Engineer: The target is the motility quorum-sensing regulator, toxin of MqsA, from Cytophagales.

Target sequence: MVTEEDVNCFLREFKEKMKIYEVLFINREKNTNTLLALEITPNKRIEILKALQAKDYSEGPKPEILYNGADMWVFGYLLKKKEIYIKITMGQTNNPVICISFHIAEHKMSYPFKTNKHNEKSNHRQRNDID

Starting minibinder: MTIVEELFRVLEAQPGQSAEIQLEILAFIAQDVFAGDPQTSGDSTEEEREEGERAYEETRDYLKKQEEKENQ

Structure prediction before any mutation:
Amino acid sequence: MVTEEDVNCFLREFKEKMKIYEVLFINREKNTNTLLALEITPNKRIEILKALQAKDYSEGPKPEILYNGADMWVFGYLLKKKEIYIKITMGQTNNPVICISFHIAEHKMSYPFKTNKHNEKSNHRQRNDID
Amino acid sequence: MTIVEELFRVLEAQPGQSAEIQLEILAFIAQDVFAGDPQTSGDSTEEEREEGERAYEETRDYLKKQEEKENQ
């Protein structure tokens, strides 16, 4: 069973590899049309990938069955009141990480590790520092 | 637009990639088609999935032949 720490580990590794190799965005029409629909620049996608957290995790790892490529991981991200479906993978050794999907979600997504962050931000339940 | 046309169009939209990376791109597109994931492939039919798999394999074979010729 996938744990929140598994997601944190993946995201840490993915983000470190982004710094070294770059991100390859697959230019399917659904993905590129999303940039127009959201009125965002290509660079905004990189900023969103860097901002992903375990709370954004939805599904995966999903195996790449045909050619035993790296596992695929699915995240959702809310931007401009639209839920963005994001599928990313570590890619092959010494090659870029890959963003396979980046488009407005067509179906409701689930978030196994999402908590009620708004209630946590009240911090009134926390009272003080835990030092 | 057919799945074959989409695979070909994606390769045309990402020029300058090595054959290895082009195959990786195609593998993930084909995987989405075969998995039937409604978020990425929509409701593809079995015929469309089989056509996509054939197109991927033909492209792989073509790229391998080109790579072998360059290495001779």
């Amino acid at each position: 069973m996938v744990t929140e720490e598994d997601v944190n580990c993946f995201l840490r590794e993915f983000k470190e590899k982004m710094k070294i190799y770059e991100v390859l965005f697959i230019n399917r029409e659904k993905n590129t049309n999303t940039l127009l629909a959201l009125e965002i620049t290509p660079n905004k996608r990189i900023e969103i990938l860097k901002a992903l957290q375990a709370k954004d995790y939805s599904e995966g790892p999903k195996p790449e069955i045909l050619y035993n490529g790296a596992d695929m991981w699915v995240f959702g991200y809310l931007l401009k009141k639209k839920e963005i479906y994001i599928k990313i993978t570590m890619g092959q050794t010494n090659n870029p990480v890959i963003c396979i999907s980046f488009h407005i979600a067509e179906h409701k997504m689930s978030y196994p590790f999402k908590t009620n962050k708004h209630n946590e931000k009240s911090n009134h339940r926390q009272r003080n520092d835990i030092d | 637009m057919t799945i074959v046309e989409e695979l070909f169009r994606v390769l045309e939209a990402q020029p300058g990639q090595s054959a290895e990376i082009q195959l990786e791109i195609l593998a993930f597109i084909a995987q989405d088609v075969f998995a039937g994931d409604p978020q990425t492939s929509g409701d593809s039919t079995e015929e469309e999935r089989e056509e996509g798999e054939r197109a991927y394999e033909e492209t792989r074979d073509y790229l391998k032949k080109q790579e072998e010729k360059e290495n001779q």

Analyst: Every structure and binding effect here is predicted by computation, not measured.

Engineer: What does Q31E+E57D do to the starting binder?

Analyst: It leaves binding about as likely, by the model, so the start remains the incumbent. On helix 2, E31 keeps glutamine's hydrogen bond to the target's I65 backbone and adds packing against E64 and L66. Sitting near the like charge of E64 may offset that gain. Position 57, on helix 3, has no lasting contact either way.

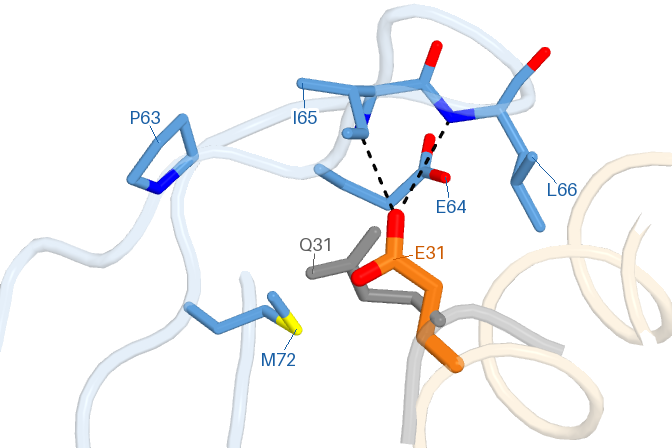
Q31E beside target E64, I65 and L66, with the old side chain gray, the new one orange and target residues blue. Each close-up shows one of several predicted models, with close polar atoms joined by dashes; only those that persist from model to model count as bonds in the text.

Engineer: And Y56E, on helix 3?

Analyst: That candidate is less likely to bind, by the model. The tyrosine only grazes target Y67, yet with glutamate the binder cannot be placed reliably. So faint a contact doesn't explain the loss.

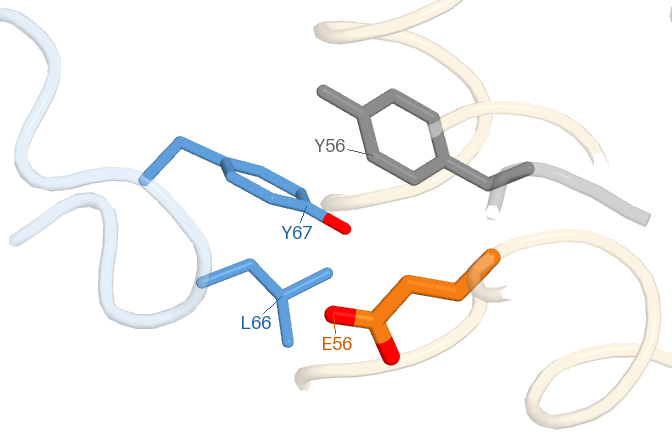
Y56E near target L66 and Y67, with the variant laid onto the earlier design's pose.

Engineer: What about I21T, on helix 2?

Analyst: The predicted chance of binding hardly moves, and I21 stays. Isoleucine rests against target N95, while the smaller, polar threonine just brushes L24, which suggests that this packing contributes little.

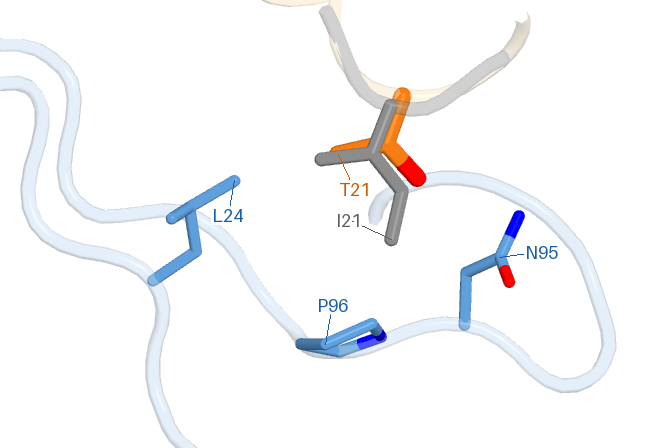
I21T with target L24, N95 and P96.

Engineer: How does R9Q fare, on helix 1?

Analyst: By the model it is more likely to bind, and it becomes the incumbent. Arginine skims target E29, and glutamine lightly touches N27, R28 and E29. Elsewhere, binder Y56 gains a hydrogen bond to the target's L66 backbone. Removing a positive charge near target R28 may help.

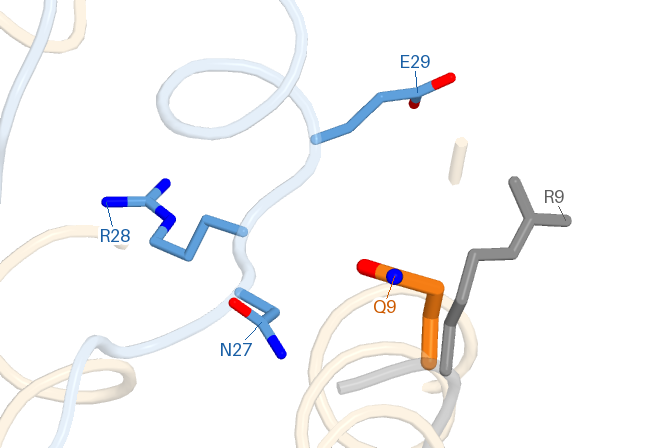
R9Q beside target N27, R28 and E29.

Engineer: What comes of F28Y+G42L?

Analyst: Binding is more likely, by the model, and both changes carry forward. On helix 2, tyrosine keeps phenylalanine's packing against target E64, M72, T89, I98 and I100, and adds hydrogen bonds to T89 and the A70 backbone. A hydroxyl plausibly suits this largely hydrophobic pocket because polar partners are within reach. Loop position 42 makes no steady contact before or after, but neither change appears alone, so the credit stays open.

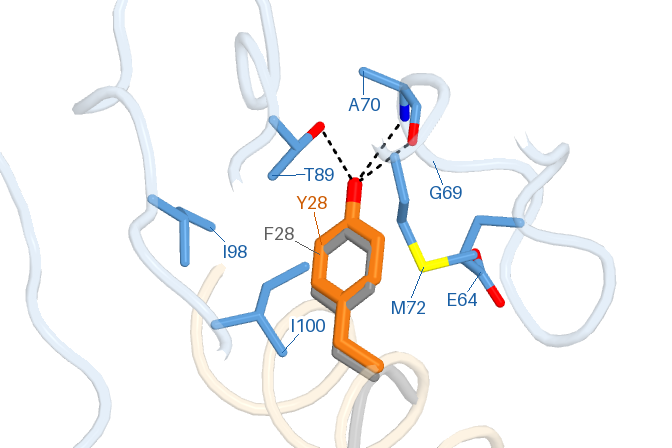
F28Y among target E64, A70, M72, T89, I98 and I100.

Engineer: And A13L+Q14F, both on helix 1?

Analyst: The model makes this candidate far less likely to bind. L13 still leans on target N27 but loses alanine's backbone hydrogen bond to it. F14 trades glutamine's bond to the target's F25 backbone for packing against L24. This pair alone cannot show which change does the harm.

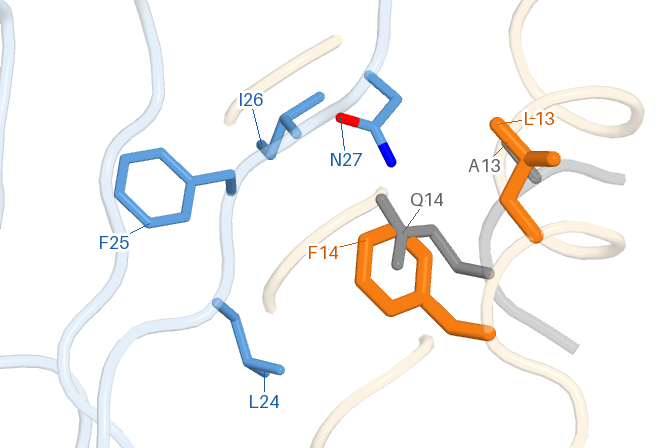
Q14F and A13L beside target L24, F25, I26 and N27.

Engineer: What does E20W do on helix 2?

Analyst: It makes binding much less likely, by the model. Glutamate lightly touches target Y67, Q92 and N95, whereas tryptophan only grazes Y67. Binder E24 and Q31 also lose their packing against target Y67 and L66 respectively, so the bulky ring may unsettle its neighbours.

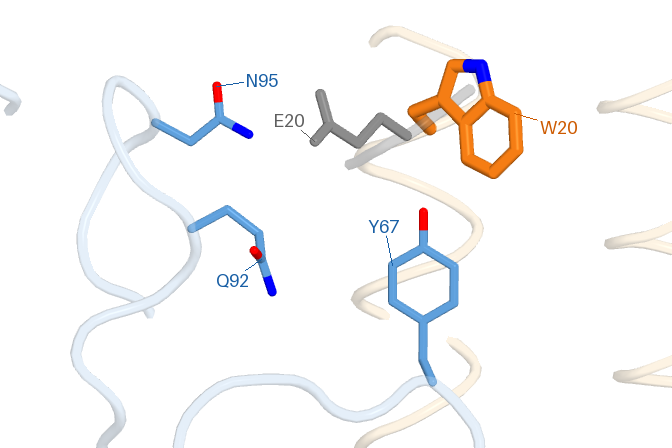
E20W near target Y67, Q92 and N95.

Engineer: How about A13Y?

Analyst: By the model, it is far less likely to bind. Alanine sits against target N27 and hydrogen-bonds to it through the backbone, while tyrosine holds no steady contact. Taken with the leucine candidate, this suggests that larger side chains fit poorly here.

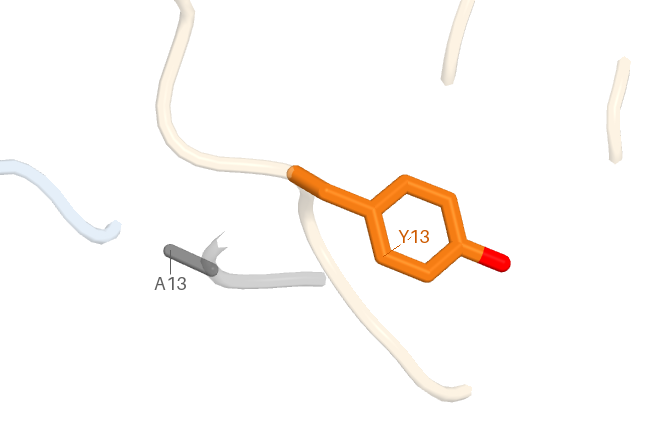
A13Y, with the old binder laid onto the new pose and no target residue close enough to draw.

Engineer: And E20Y+S41D?

Analyst: Predicted binding becomes far less likely. Y20 settles against target Q92, loop residue 41 skims target K30 as either serine or aspartate, and binder A13 loses its packing on N27. Like E20W, this hints that aromatic rings don't suit position 20, though S41D may share the blame.

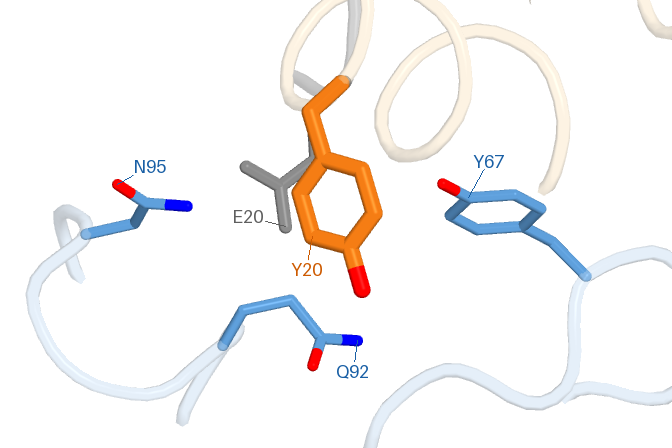
E20Y with target Y67, Q92 and N95.

Engineer: What happens with E24D+Y56T?

Analyst: This candidate is much less likely to bind, by the model. In the incumbent, E24 on helix 2 lies against target Y67, Q92 and I98 and hydrogen-bonds to the Q92 backbone, while Y56 rests on target L66. The candidate has no reliable pose. Aspartate may be too short and threonine may miss the ring's packing, but the effects can't be separated.

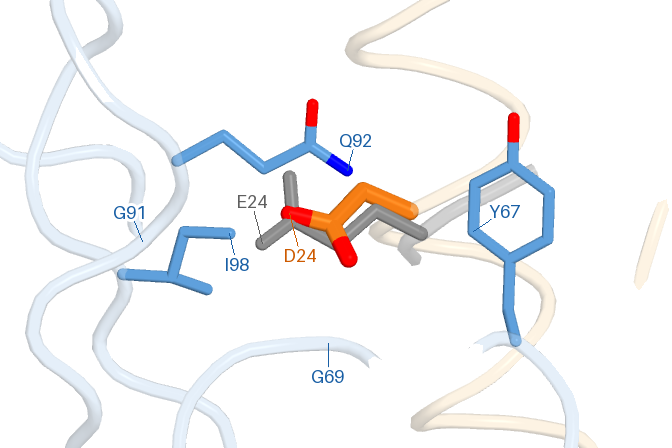
E24D among target Y67, G69, G91, Q92 and I98.

Engineer: What about Q39W, in the loop after helix 2?

Analyst: Binding is far less likely in the model. Glutamine fits against target Y85, A105, E106 and H107, hydrogen-bonds to the backbones of the last two, and bonds to H103 through its own backbone. Tryptophan retains only the Y85 packing. The site seems to need a slim polar side chain that can pair with backbone groups.

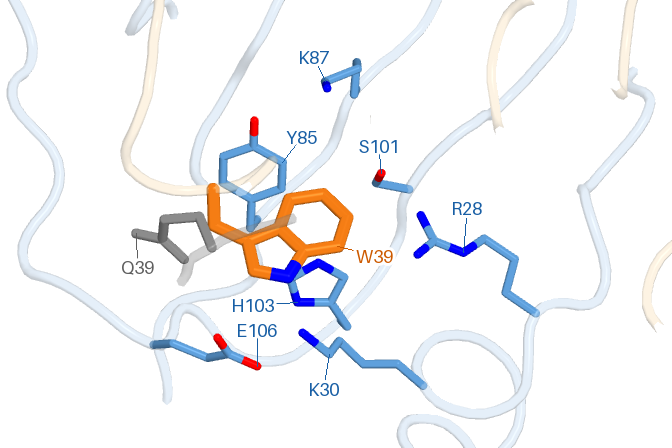
Q39W near target K30, Y85, H103 and E106.

Engineer: And L23F+E67Y?

Analyst: The model rates it less likely to bind. On helix 2, either residue at 23 lies against target Y67. On helix 3, the binder's E67 hydrogen-bonds to that same target tyrosine, and its replacement has no lasting contact. Losing the carboxylate acceptor could be the cost, though L23F may contribute.

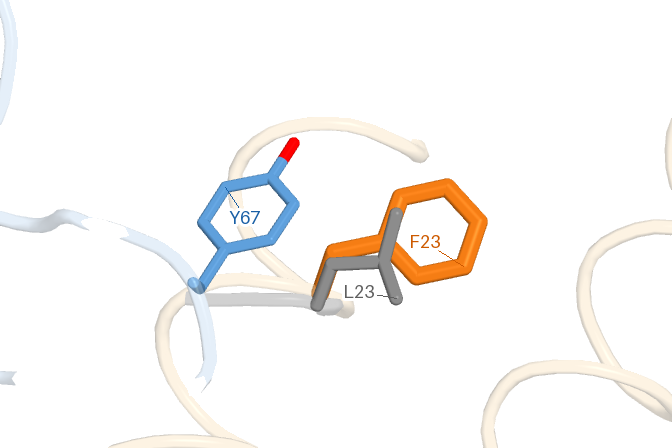
L23F beside target Y67.

Engineer: How does A13V+P38V do?

Analyst: It is far less likely to bind, by the model. V13 keeps alanine's packing and backbone bond with target N27. In the loop, P38 rests on target H107, whereas V38 only brushes E59, K62, Y85 and K87. Losing proline's rigidity may matter, as may putting a branched valine in helix 1.

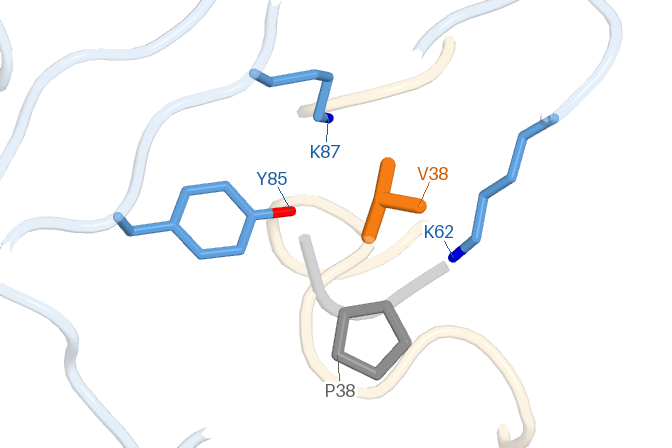
P38V near target K62, Y85 and K87, with the old binder laid onto the new pose.

Engineer: What about Q14F alone?

Analyst: That is more likely to bind, by the model, and becomes the incumbent. The bond to the target's F25 backbone gives way to packing on L24, a plausible hydrophobic match. Binder Q17 also gains packing on L24, and binder E6 on target R28. This points to A13L as the harmful part of the earlier pair. Binder A13 loses its N27 contacts here too, so their loss alone can't explain the results at position 13.

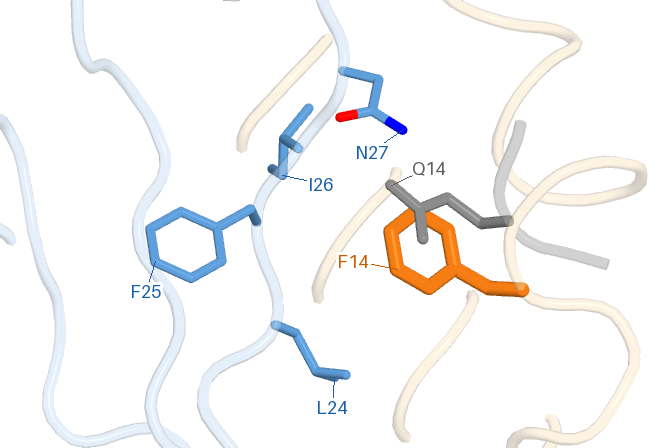
Q14F beside target L24, F25, I26 and N27.

Engineer: And A55Y, on helix 3?

Analyst: The model finds it about as likely to bind, so A55 stays. Neither residue steadily touches the target. Binder P38 comes off target H107 without evident cost, suggesting that this contact is dispensable.

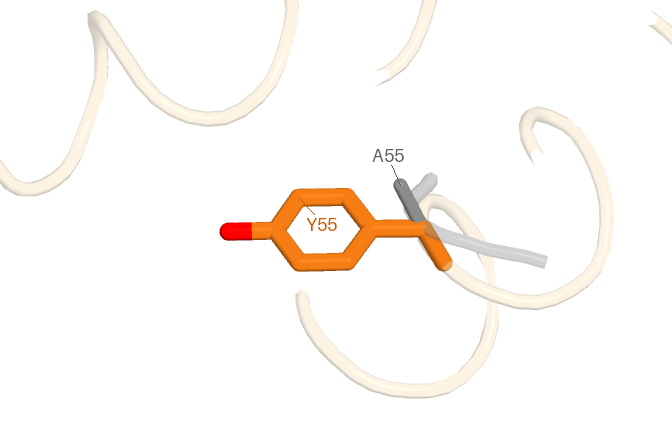
A55Y, with no target residue close enough to draw.

Engineer: What does P15S+S18P do?

Analyst: It makes binding more likely, by the model, and both changes join the incumbent. They lie in the loop between helices 1 and 2, with no steady target contact before or after. Binder E6 gains a hydrogen bond to the target's E29 backbone and V10 gains packing on I26 and N27, while binder Q17 loses its packing on L24. Moving the proline may reseat helix 1, an indirect effect.

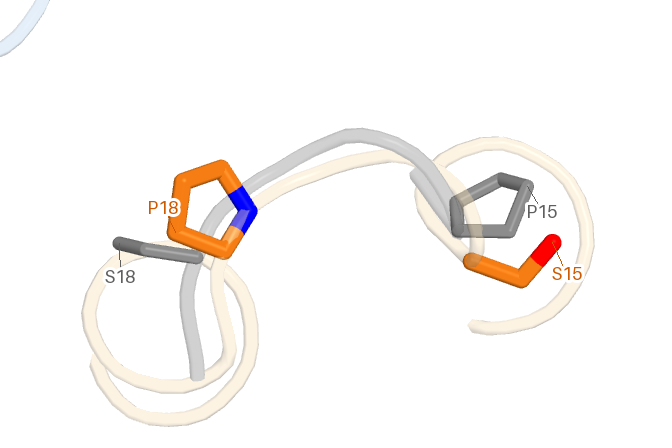
P15S and S18P, with no target residue near enough to show.

Engineer: How about E6V+Q17D?

Analyst: By the model, binding is less likely. On helix 1, valine still touches target R28 but cannot make glutamate's salt bridge to it, and the bond to the E29 backbone goes too. Loop residue 17 loses a faint contact with target L24. The lost polar bonds are a plausible cause, though E6V isn't isolated.

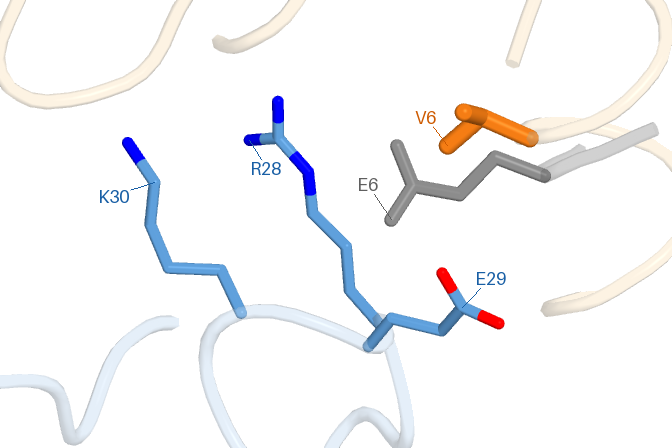
E6V beside target R28, E29 and K30.

Engineer: And A35L, on helix 2?

Analyst: It is neither more nor less likely to bind, by the model, and the incumbent stands. Leucine reaches target I65, where alanine has no steady contact, and binder D37 gains bonds to target Y85 and K87, while binder I29 loses its packing on I26. The added contacts bring no clear benefit.

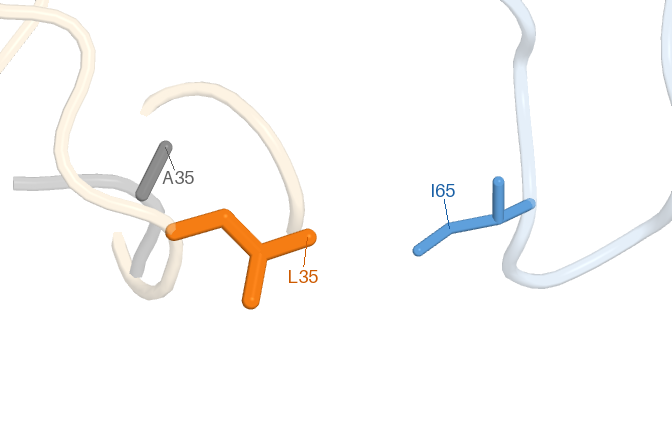
A35L beside target I65.

Engineer: Which design is best overall?

Analyst: The one carrying R9Q+Q14F+P15S+S18P+F28Y+G42L. By the model it is far more likely to bind than the start, and its interface is predicted with confidence.

Final sequence: MTIVEELFQVLEAFSGQPAEIQLEILAYIAQDVFAGDPQTSLDSTEEEREEGERAYEETRDYLKKQEEKENQ

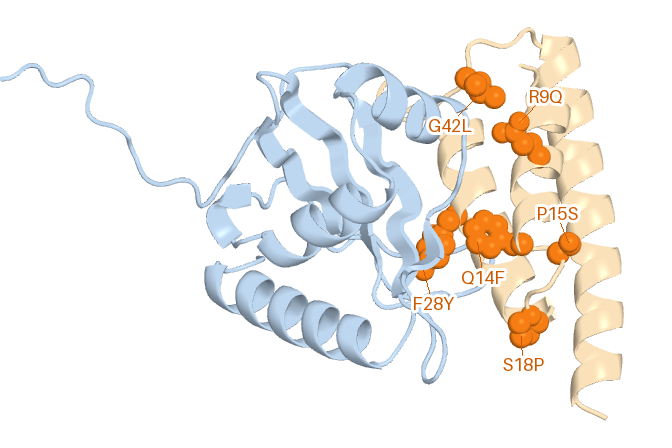
The whole final complex, with the target pale blue, the binder pale orange and side chains that differ from the start as orange spheres.

Engineer: So what does this target want from a binder?

Analyst: The predictions favor an interface centred on helix 2. There, Y28 sets an aromatic ring against target M72, I98 and I100, with hydrogen bonds to T89 and the A70 backbone. Binder E24 reaches the target's Q92 backbone, and Q31 the I65 backbone. Binder D32 forms salt bridges with target R28 and K87, though no candidate varies it.

On helix 1, they favor an acidic residue at 6 for target R28, glutamine over arginine at 9, a small alanine at 13, and phenylalanine at 14 against target L24 and I26. The loops do best with serine at 15 paired with proline at 18, and with glutamine at 39 bonding to the target's E106 and H107 backbones. On helix 3, the favored design keeps Y56 against target L66 and glutamate at 67 bonded to target Y67.

The predictions argue against larger residues at 13, aromatics at 20, tryptophan at 39 and glutamate at 56. Shortening E24 or replacing the binder's E6, P38 or E67 also looks risky, although that evidence comes only from paired changes.